Mutating an antibody Fv against thioredoxin

The target is thioredoxin from Obtectomera: MRIEQGYHPSSNTMAIHIKDAEDLKNRLTEAGEKLVVIDFMATWCGPCKMIGPKLEEMAGEMADSIVVLKVDVDECEDIATEYNINSMPTFVFVKSNKKLEEFAGANVDKLRQTILKHK

The starting Fv, with its heavy (H:) and light (L:) chains each numbered sequentially, is: VH: EVQLQESGPSLVKPSQTLSLTCSVTGVPIADFDLNWIRKFPGNKFEYMGYIDDDGDIYYNPSLKSRISFTRDTSKNQFYLKLNSVTTEDTATYYCAISSGDIWGAGTTVTVSS VL: DVVMTQSPVSLPVSLGDQASISCRSSQSLTNSKGKSHLHWFLQKPGQSPKLLIYKARWGASGVPDRFSGSGSGTDFTFKISRVEAEDLGVYFCFQIYQLPLTFGGGTKLEIK

Modelled complex:
Amino acid sequence: MRIEQGYHPSSNTMAIHIKDAEDLKNRLTEAGEKLVVIDFMATWCGPCKMIGPKLEEMAGEMADSIVVLKVDVDECEDIATEYNINSMPTFVFVKSNKKLEEFAGANVDKLRQTILKHK
Amino acid sequence: EVQLQESGPSLVKPSQTLSLTCSVTGVPIADFDLNWIRKFPGNKFEYMGYIDDDGDIYYNPSLKSRISFTRDTSKNQFYLKLNSVTTEDTATYYCAISSGDIWGAGTTVTVSS
Amino acid sequence: DVVMTQSPVSLPVSLGDQASISCRSSQSLTNSKGKSHLHWFLQKPGQSPKLLIYKARWGASGVPDRFSGSGSGTDFTFKISRVEAEDLGVYFCFQIYQLPLTFGGGTKLEIK
Repeated sequence: MRIEQGYHPSSNTMAIHIKDAEDLKNRLTEAGEKLVVIDFMATWCGPCKMIGPKLEEMAGEMADSIVVLKVDVDECEDIATEYNINSMPTFVFVKSNKKLEEFAGANVDKLRQTILKHK
Repeated sequence: EVQLQESGPSLVKPSQTLSLTCSVTGVPIADFDLNWIRKFPGNKFEYMGYIDDDGDIYYNPSLKSRISFTRDTSKNQFYLKLNSVTTEDTATYYCAISSGDIWGAGTTVTVSS
Repeated sequence: DVVMTQSPVSLPVSLGDQASISCRSSQSLTNSKGKSHLHWFLQKPGQSPKLLIYKARWGASGVPDRFSGSGSGTDFTFKISRVEAEDLGVYFCFQIYQLPLTFGGGTKLEIK
């Protein structure tokens, strides 16, 4: 049914789509000292579809300093629960396995400023 | 910022065709499902249908013989035509993106002789 | 068509109270993966409808965390943990599981 399909993820390779909790753990370790931006999203979330490409553009511009991980809450509900995610989109900022900040909502300017603050 | 704005006549006579325009800013409409929804007096909403990002169309069967949708992606506009209106078509008409993520402000249409 | 029934029709509250609204469907809105296809929105007088809750439980962008949703199958609940003056208006559920999409009749949240 068309309505249930929702937003289809971009095929852009600038962001990493997380498969499960073990994958997330490995990606956080692999990021080293880079800033990790975790984008909690869903394919049926319009604002997620609107801000996602802008975050991917930032990832390309700052590839030396940031890593973007996408977590689909329908595929990875256990990760969303662990991070206490209840709204879409939510961005969590991590460096060296330490959570620095999070915020909810599709605010591009806030997203950019928060990345610049922590990178 | 994404914004939707409905426009068209506020008064239409019975048996005429109602034509409405949804103008969208902030995103290209080609990338989203676009919906028409109307609200009758008494807080009763009725889903009229959609045109999806591929241009495929669904019409509510209750309206199927009377309704058509088109869009113009170069103008970023989405259109409704409803034929052979009666007083029962008096409602506020809304356009909305996706599954109701963002709605327009609505335009009230009265069908009266 | 899926029939959506909301209760109560009117919900008088004092500021700071918890509010709870029920929505019931004539058939299950929950798919085989356990995902419930029901949204909640608010319409304030003279304003556009504003989506509050996706898929029974997920908050929409810009929606305060005092709004929450729960339920599955045919029974769904929307809650406001502490009502503020800006929360007054008419709340609607609608199902996105089966075309045509269908809506509850609304619950008016008002000051007693």

Every structure and outcome here reflects a computational prediction of the interface, not a laboratory measurement.

The first mutant combines L:Y54V and L:G59Q and is predicted to impair binding. The framework tyrosine L:Y54 lies against the target's W44 and C45 (target residues carry no prefix), but the shorter valine reaches only W44. In CDR-L2, L:G59 forms backbone-to-backbone hydrogen bonds with N86 and M88, and glutamine keeps only the bond to N86. Nearby, L:R57 lets go of E77 and N86. Either mutation could be responsible, and the starting Fv remains the working design.

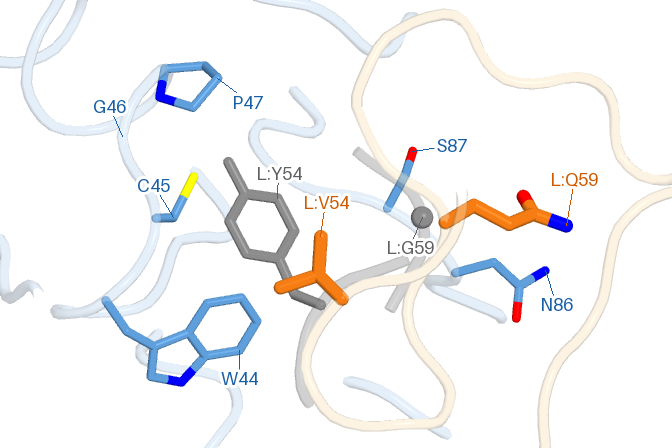
L:G59Q and L:Y54V near W44, C45 and N86, with old side chains in gray, new ones in orange and target residues in blue. These views use one predicted model apiece and draw its polar contacts as dashes; the discussion ignores those that don't recur across predictions.

With H:D52N, L:Y54R and L:L99M, the Fv is expected to be a far weaker binder. It cannot be placed reliably on the target, so only the old contacts offer clues. Asparagine removes the charge behind the salt bridge from H:D52 to R2, arginine puts a charge beside the largely nonpolar W44 and C45, and methionine replaces a leucine that rests on I3.

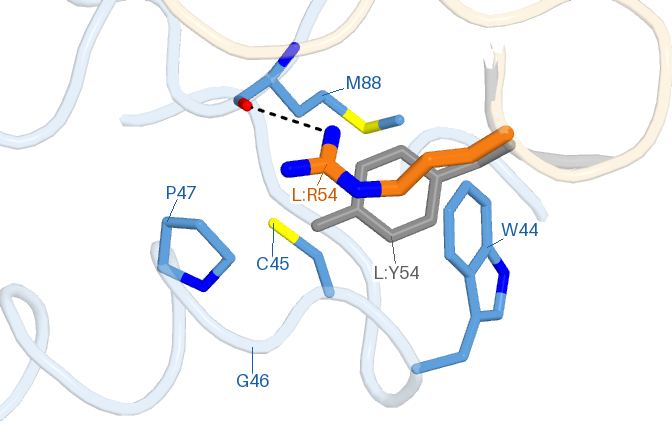
L:Y54R with the target's W44, C45 and M88.

The pair L:A60F and L:Y97K is predicted to improve binding. In CDR-L2, the alanine only grazes S87 and M88, whereas phenylalanine settles against P47. Aromatic rings pack well on proline, which makes this a plausible source of the gain, although neither mutation is tested alone. In CDR-L3, lysine gives up the tyrosine's contact with E4 and finds no lasting partner. Elsewhere, L:Y54 gains a hydrogen bond to the G46 backbone, while some heavy-chain packing disappears. This mutant becomes the working design.

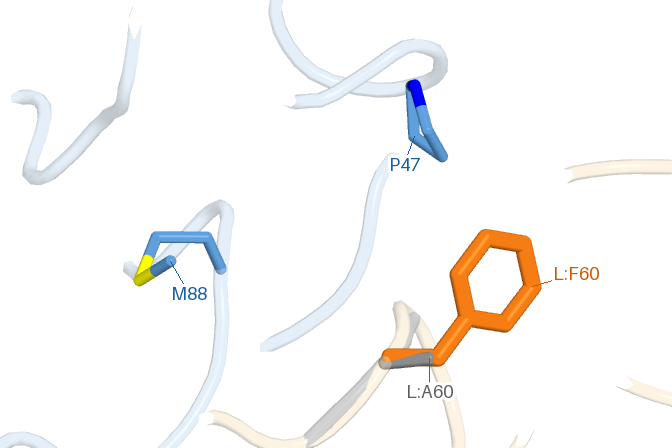
L:A60F with the target's P47 and M88.

Adding H:F32R, H:S98V and L:S61T gives a large predicted loss. No dependable bound arrangement emerges. In the working design, H:F32 of CDR-H1 covers K49 and M50, so arginine there would bring like charges together. L:S61 sits against P47 and hydrogen-bonds to the backbones of M88 and A106, a snug setting where threonine's extra methyl group may not fit. H:S98 only brushes G46. The cost cannot be divided among these changes.

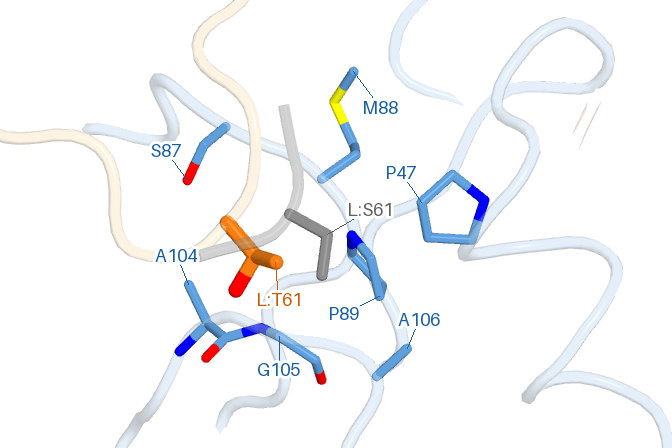
L:S61T among the target's P47, M88 and A106.

The mutant carrying L:H37Y, L:R57Y and L:K97L is expected to reduce affinity sharply. Neither L:37 nor L:97 holds the target steadily, before or after. Tyrosine at L:57 preserves the hydrogen bond to N86 but, being neutral, cannot keep arginine's salt bridge with E77. Meanwhile the heavy chain gains packing on P47 and M50, so the contacts do not readily explain a loss this large.

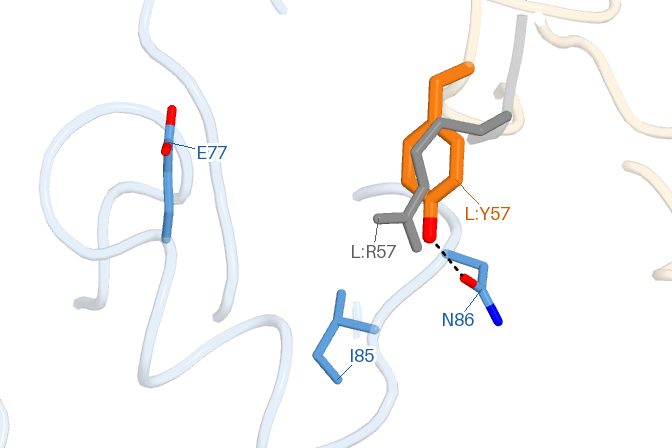
L:R57Y beside the target's E77, I85 and N86.

Together, H:F32L, L:Y54A and L:K55A are predicted to impair binding severely. The prediction no longer settles on a convincing complex. L:Y54 and L:K55 both lean on W44, and the tyrosine also engages C45 and G46. Cutting both back to alanine probably leaves the tryptophan poorly covered, while leucine at H:32 offers K49 and M50 less surface than a phenyl ring does.

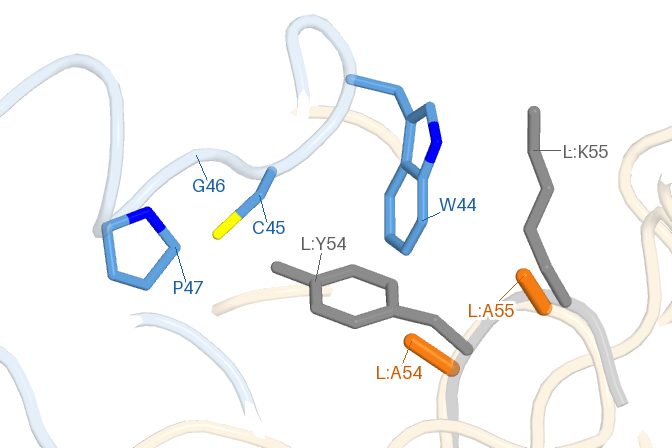
L:Y54A and L:K55A with the target stretch from W44 to P47.

L:Y54V returns, now with L:G59R, and the result is a large predicted loss. Valine again keeps W44 but misses C45, and it has no hydroxyl to offer G46. Arginine at L:59 retains the backbone bond to N86 and adds one to S87, but both it and L:S61 are left without their bonds to M88. Glycine can adopt backbone shapes that other residues find costly, which may help this loop pair with the target.

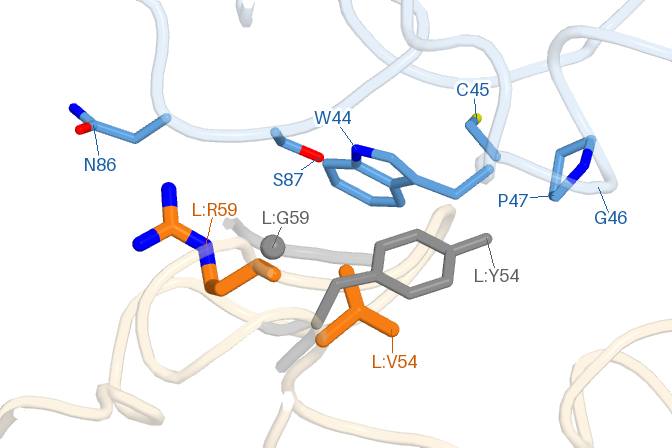
L:G59R and L:Y54V near the target's W44, C45, N86 and S87.

An Fv with H:S98R, L:Y54Q and L:W58Y is expected to be a weaker binder. Arginine in CDR-H3 now presses on G46, but H:D101 loses its hydrogen bond to that residue. Glutamine at L:54 touches only W44. Tyrosine at L:58 keeps most of the tryptophan's neighbors (W44, V73, N86 and M88) while losing I85, and the backbone bond between L:S61 and M88 also goes. The new packing apparently does not repay these losses.

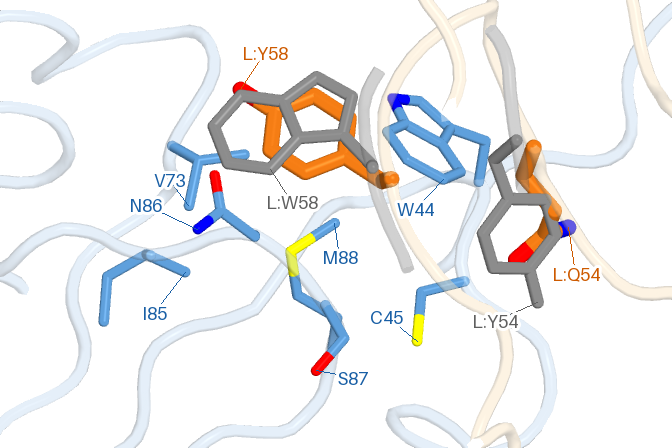
L:W58Y and L:Y54Q with the target's W44, C45, V73 and M88.

The combination of H:D53E, H:Y58D and L:N31D is expected to enhance affinity. The contacts do not show why. In CDR-H2, glutamate forms a salt bridge with K49, just as aspartate does in the working design, and neither H:58 nor L:31 has a stable target partner before or after. The longer acid may reach the lysine more comfortably, or the added negative charge may act at a distance. All three mutations are carried forward.

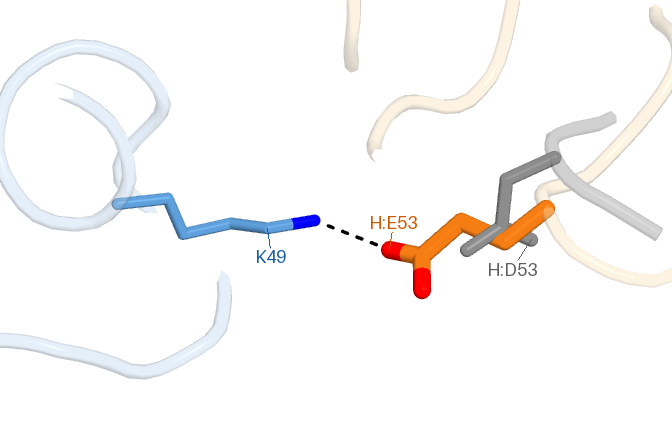
H:D53E beside the target's K49.

Introducing H:V27Y, H:D101G and L:Y54H is predicted to impair binding. Tyrosine at H:27 still meets M50, and histidine at L:54 still meets W44 and C45. The clearest change is at H:101, where glycine has no side chain to replace aspartate's hydrogen bond to the G46 backbone. The salt bridge from L:R57 to E77 also disappears. The missing bond to G46 is a reasonable suspect, though the new rings may also fit less well despite keeping the same partners.

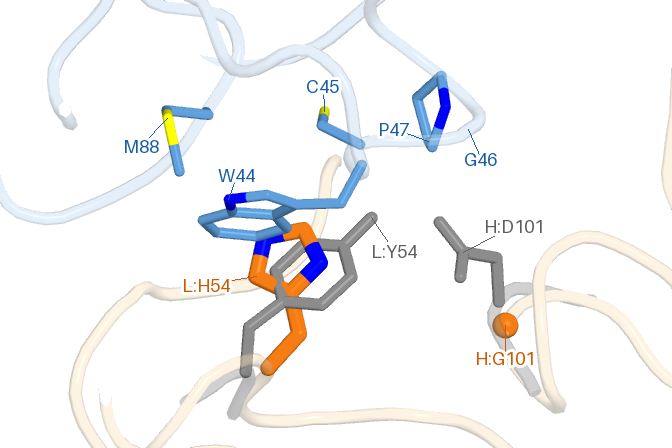
L:Y54H and H:D101G with the target's W44, C45 and G46.

A large predicted loss follows from H:I102V, L:K35R and L:W58I. The tryptophan spreads across W44, V73, A80, I85, N86 and M88, a mostly hydrophobic patch. Isoleucine, which branches close to the backbone, reaches only N86, S87 and M88, and its separation from W44 may matter most. In CDR-L1, arginine at L:35 makes its salt bridge with D74 instead of E77, and L:R57 loses E77 too. Valine at H:102 gives up only a faint contact with M50.

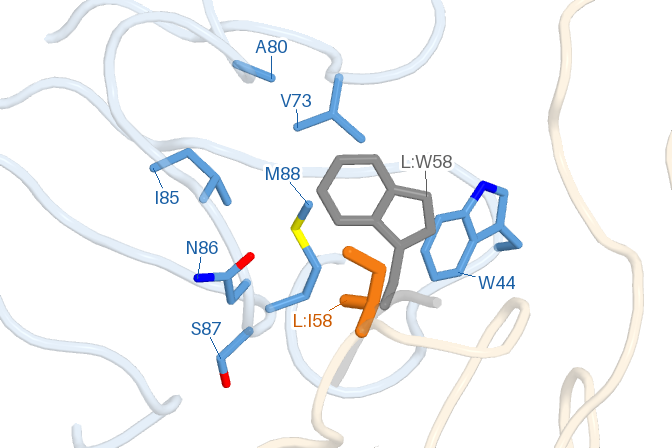
L:W58I with the target's W44, V73, N86 and M88.

The double mutant L:G59T and L:F60L is expected to be a weaker binder. Threonine preserves the backbone bonds to N86 and M88 and adds contacts with N86 and S87, while leucine stays on P47. Further contacts appear with M50, W44 and E77. However, neighboring L:S61 loses both its packing on P47 and its hydrogen bond to A106. This suggests that the seating of the loop matters more than simply adding contacts.

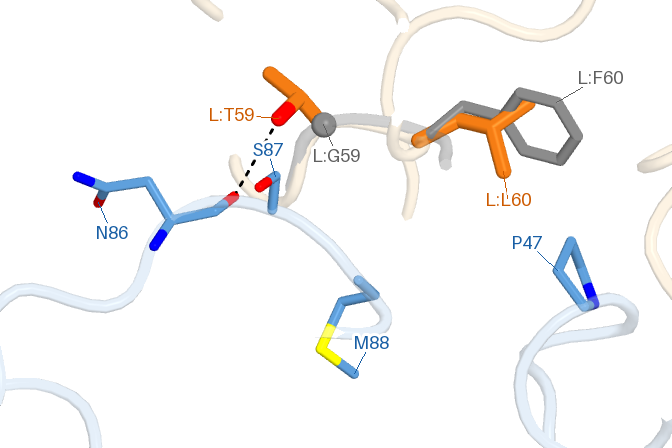
L:G59T and L:F60L near the target's P47, N86, S87 and M88.

Pairing H:D101V with L:Y54M is expected to reduce affinity greatly. Valine's side chain cannot hydrogen-bond to G46 and merely skims P47. Methionine at L:54 keeps W44 but trades C45 for M88, and L:R57 again parts from E77. Both mutations loosen contact with the segment from W44 to P47, which seems to need a polar partner as well as nonpolar cover.

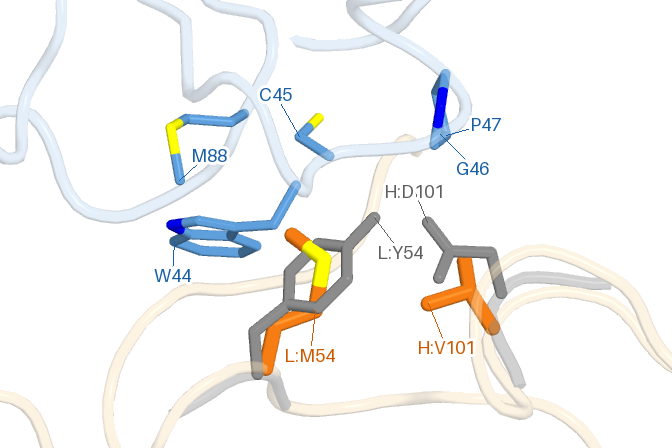
L:Y54M and H:D101V with the target's W44, C45, G46, P47 and M88.

The mutations H:A30T, H:S98A and L:W58L are together predicted to improve binding. Leucine gives up V73, A80 and I85 but holds N86, M88 and, unlike isoleucine, W44. L:Y54 now reaches M88 as well, so the smaller residue may let this region close more snugly. The earlier tyrosine at L:58 also holds W44, but comes with L:Y54Q and H:S98R, which clouds the comparison. H:T30 has no steady contact and H:A98 lightly touches W44 and G46, yet either could contribute. The salt bridge from L:R57 to E77 is lost here too, so it appears dispensable. This mutant becomes the working design.

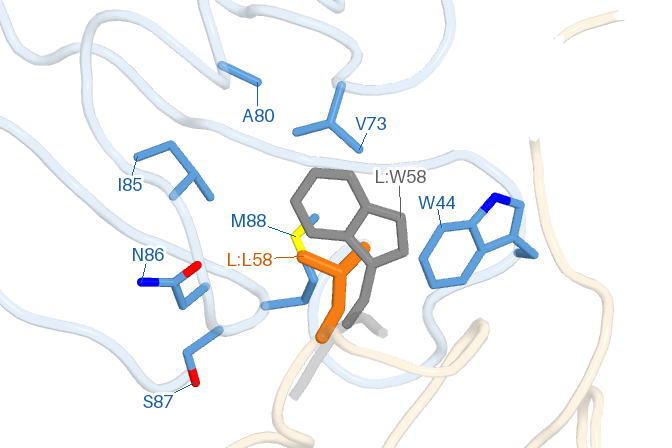
L:W58L with the target's W44, V73, N86 and M88.

With L:Y54L and L:G59Y, the Fv is expected to be a much weaker binder. Its position on the target becomes uncertain, leaving no new contacts to read. Leucine removes the ring that spans W44, C45 and M88, while tyrosine adds bulk where glycine's backbone pairs with N86 and M88. Either change could unsettle this region.

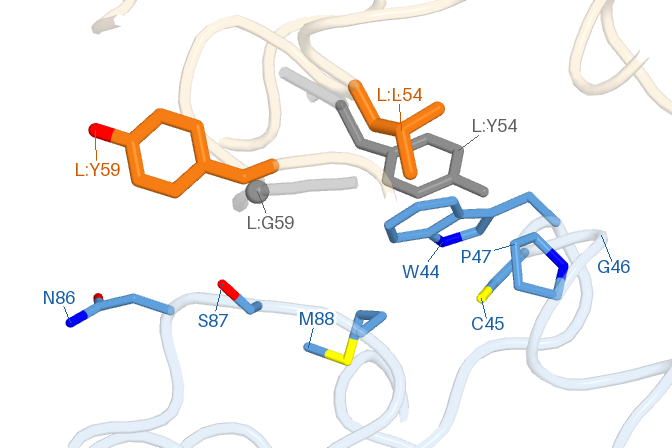
L:Y54L and L:G59Y near the target's W44, C45, N86 and M88.

Combining H:E53A with L:K55D produces a large predicted loss. Again, no trustworthy complex is modelled. Alanine cannot form the salt bridge with K49, and aspartate replaces lysine's long hydrocarbon stem with a short, oppositely charged side chain beside W44. Both are plausible causes, and the working design is unchanged.

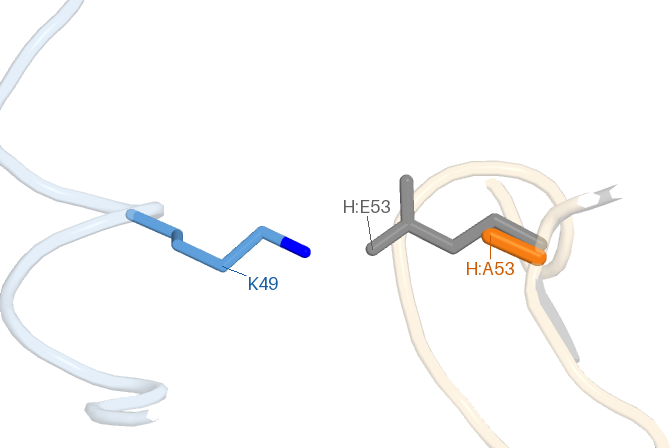
H:E53A beside the target's K49, with the mutant laid onto the earlier design's pose.

The best design overall carries H:A30T, H:D53E, H:Y58D, H:S98A, L:N31D, L:W58L, L:A60F and L:Y97K. It has a confidently modelled interface and is expected to be a much stronger binder than the starting Fv.

Its sequence is: VH: EVQLQESGPSLVKPSQTLSLTCSVTGVPITDFDLNWIRKFPGNKFEYMGYIDEDGDIDYNPSLKSRISFTRDTSKNQFYLKLNSVTTEDTATYYCAIASGDIWGAGTTVTVSS VL: DVVMTQSPVSLPVSLGDQASISCRSSQSLTDSKGKSHLHWFLQKPGQSPKLLIYKARLGFSGVPDRFSGSGSGTDFTFKISRVEAEDLGVYFCFQIKQLPLTFGGGTKLEIK

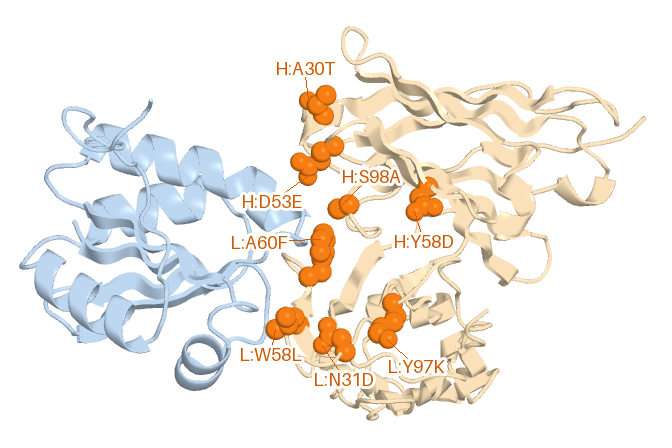
The whole final complex, with the target in pale blue, the binder in pale orange and side chains that differ from the start as orange spheres.

The predictions favor a binder that uses CDR-L2 and the adjoining framework to grip two target segments, W44 to P47 and N86 to M88. Around W44, they favor tyrosine at L:54, lysine at L:55 and a hydrophobic residue at L:58 that still reaches the target's tryptophan, as leucine does. Every mutant that replaces L:Y54 fares worse, although none changes it alone. Further along the loop, the preferred residues are glycine at L:59 for backbone pairing with N86 and M88, phenylalanine at L:60 against P47, and a small serine at L:61 bonding to M88 and A106.

Around this core, the predictions favor aspartate at H:101 for the G46 backbone, phenylalanine at H:32 with nonpolar neighbors over M50, an acid at H:53 facing K49, and lysine at L:35 facing D74 and E77. The starting contacts with R2, I3 and E4 are absent from the best design and appear unnecessary. Changes to avoid are those that uncover W44, put bulk at L:59, disturb L:S61 or remove the acids facing G46 and K49. Because the mutations come in groups, each of these preferences remains an inference.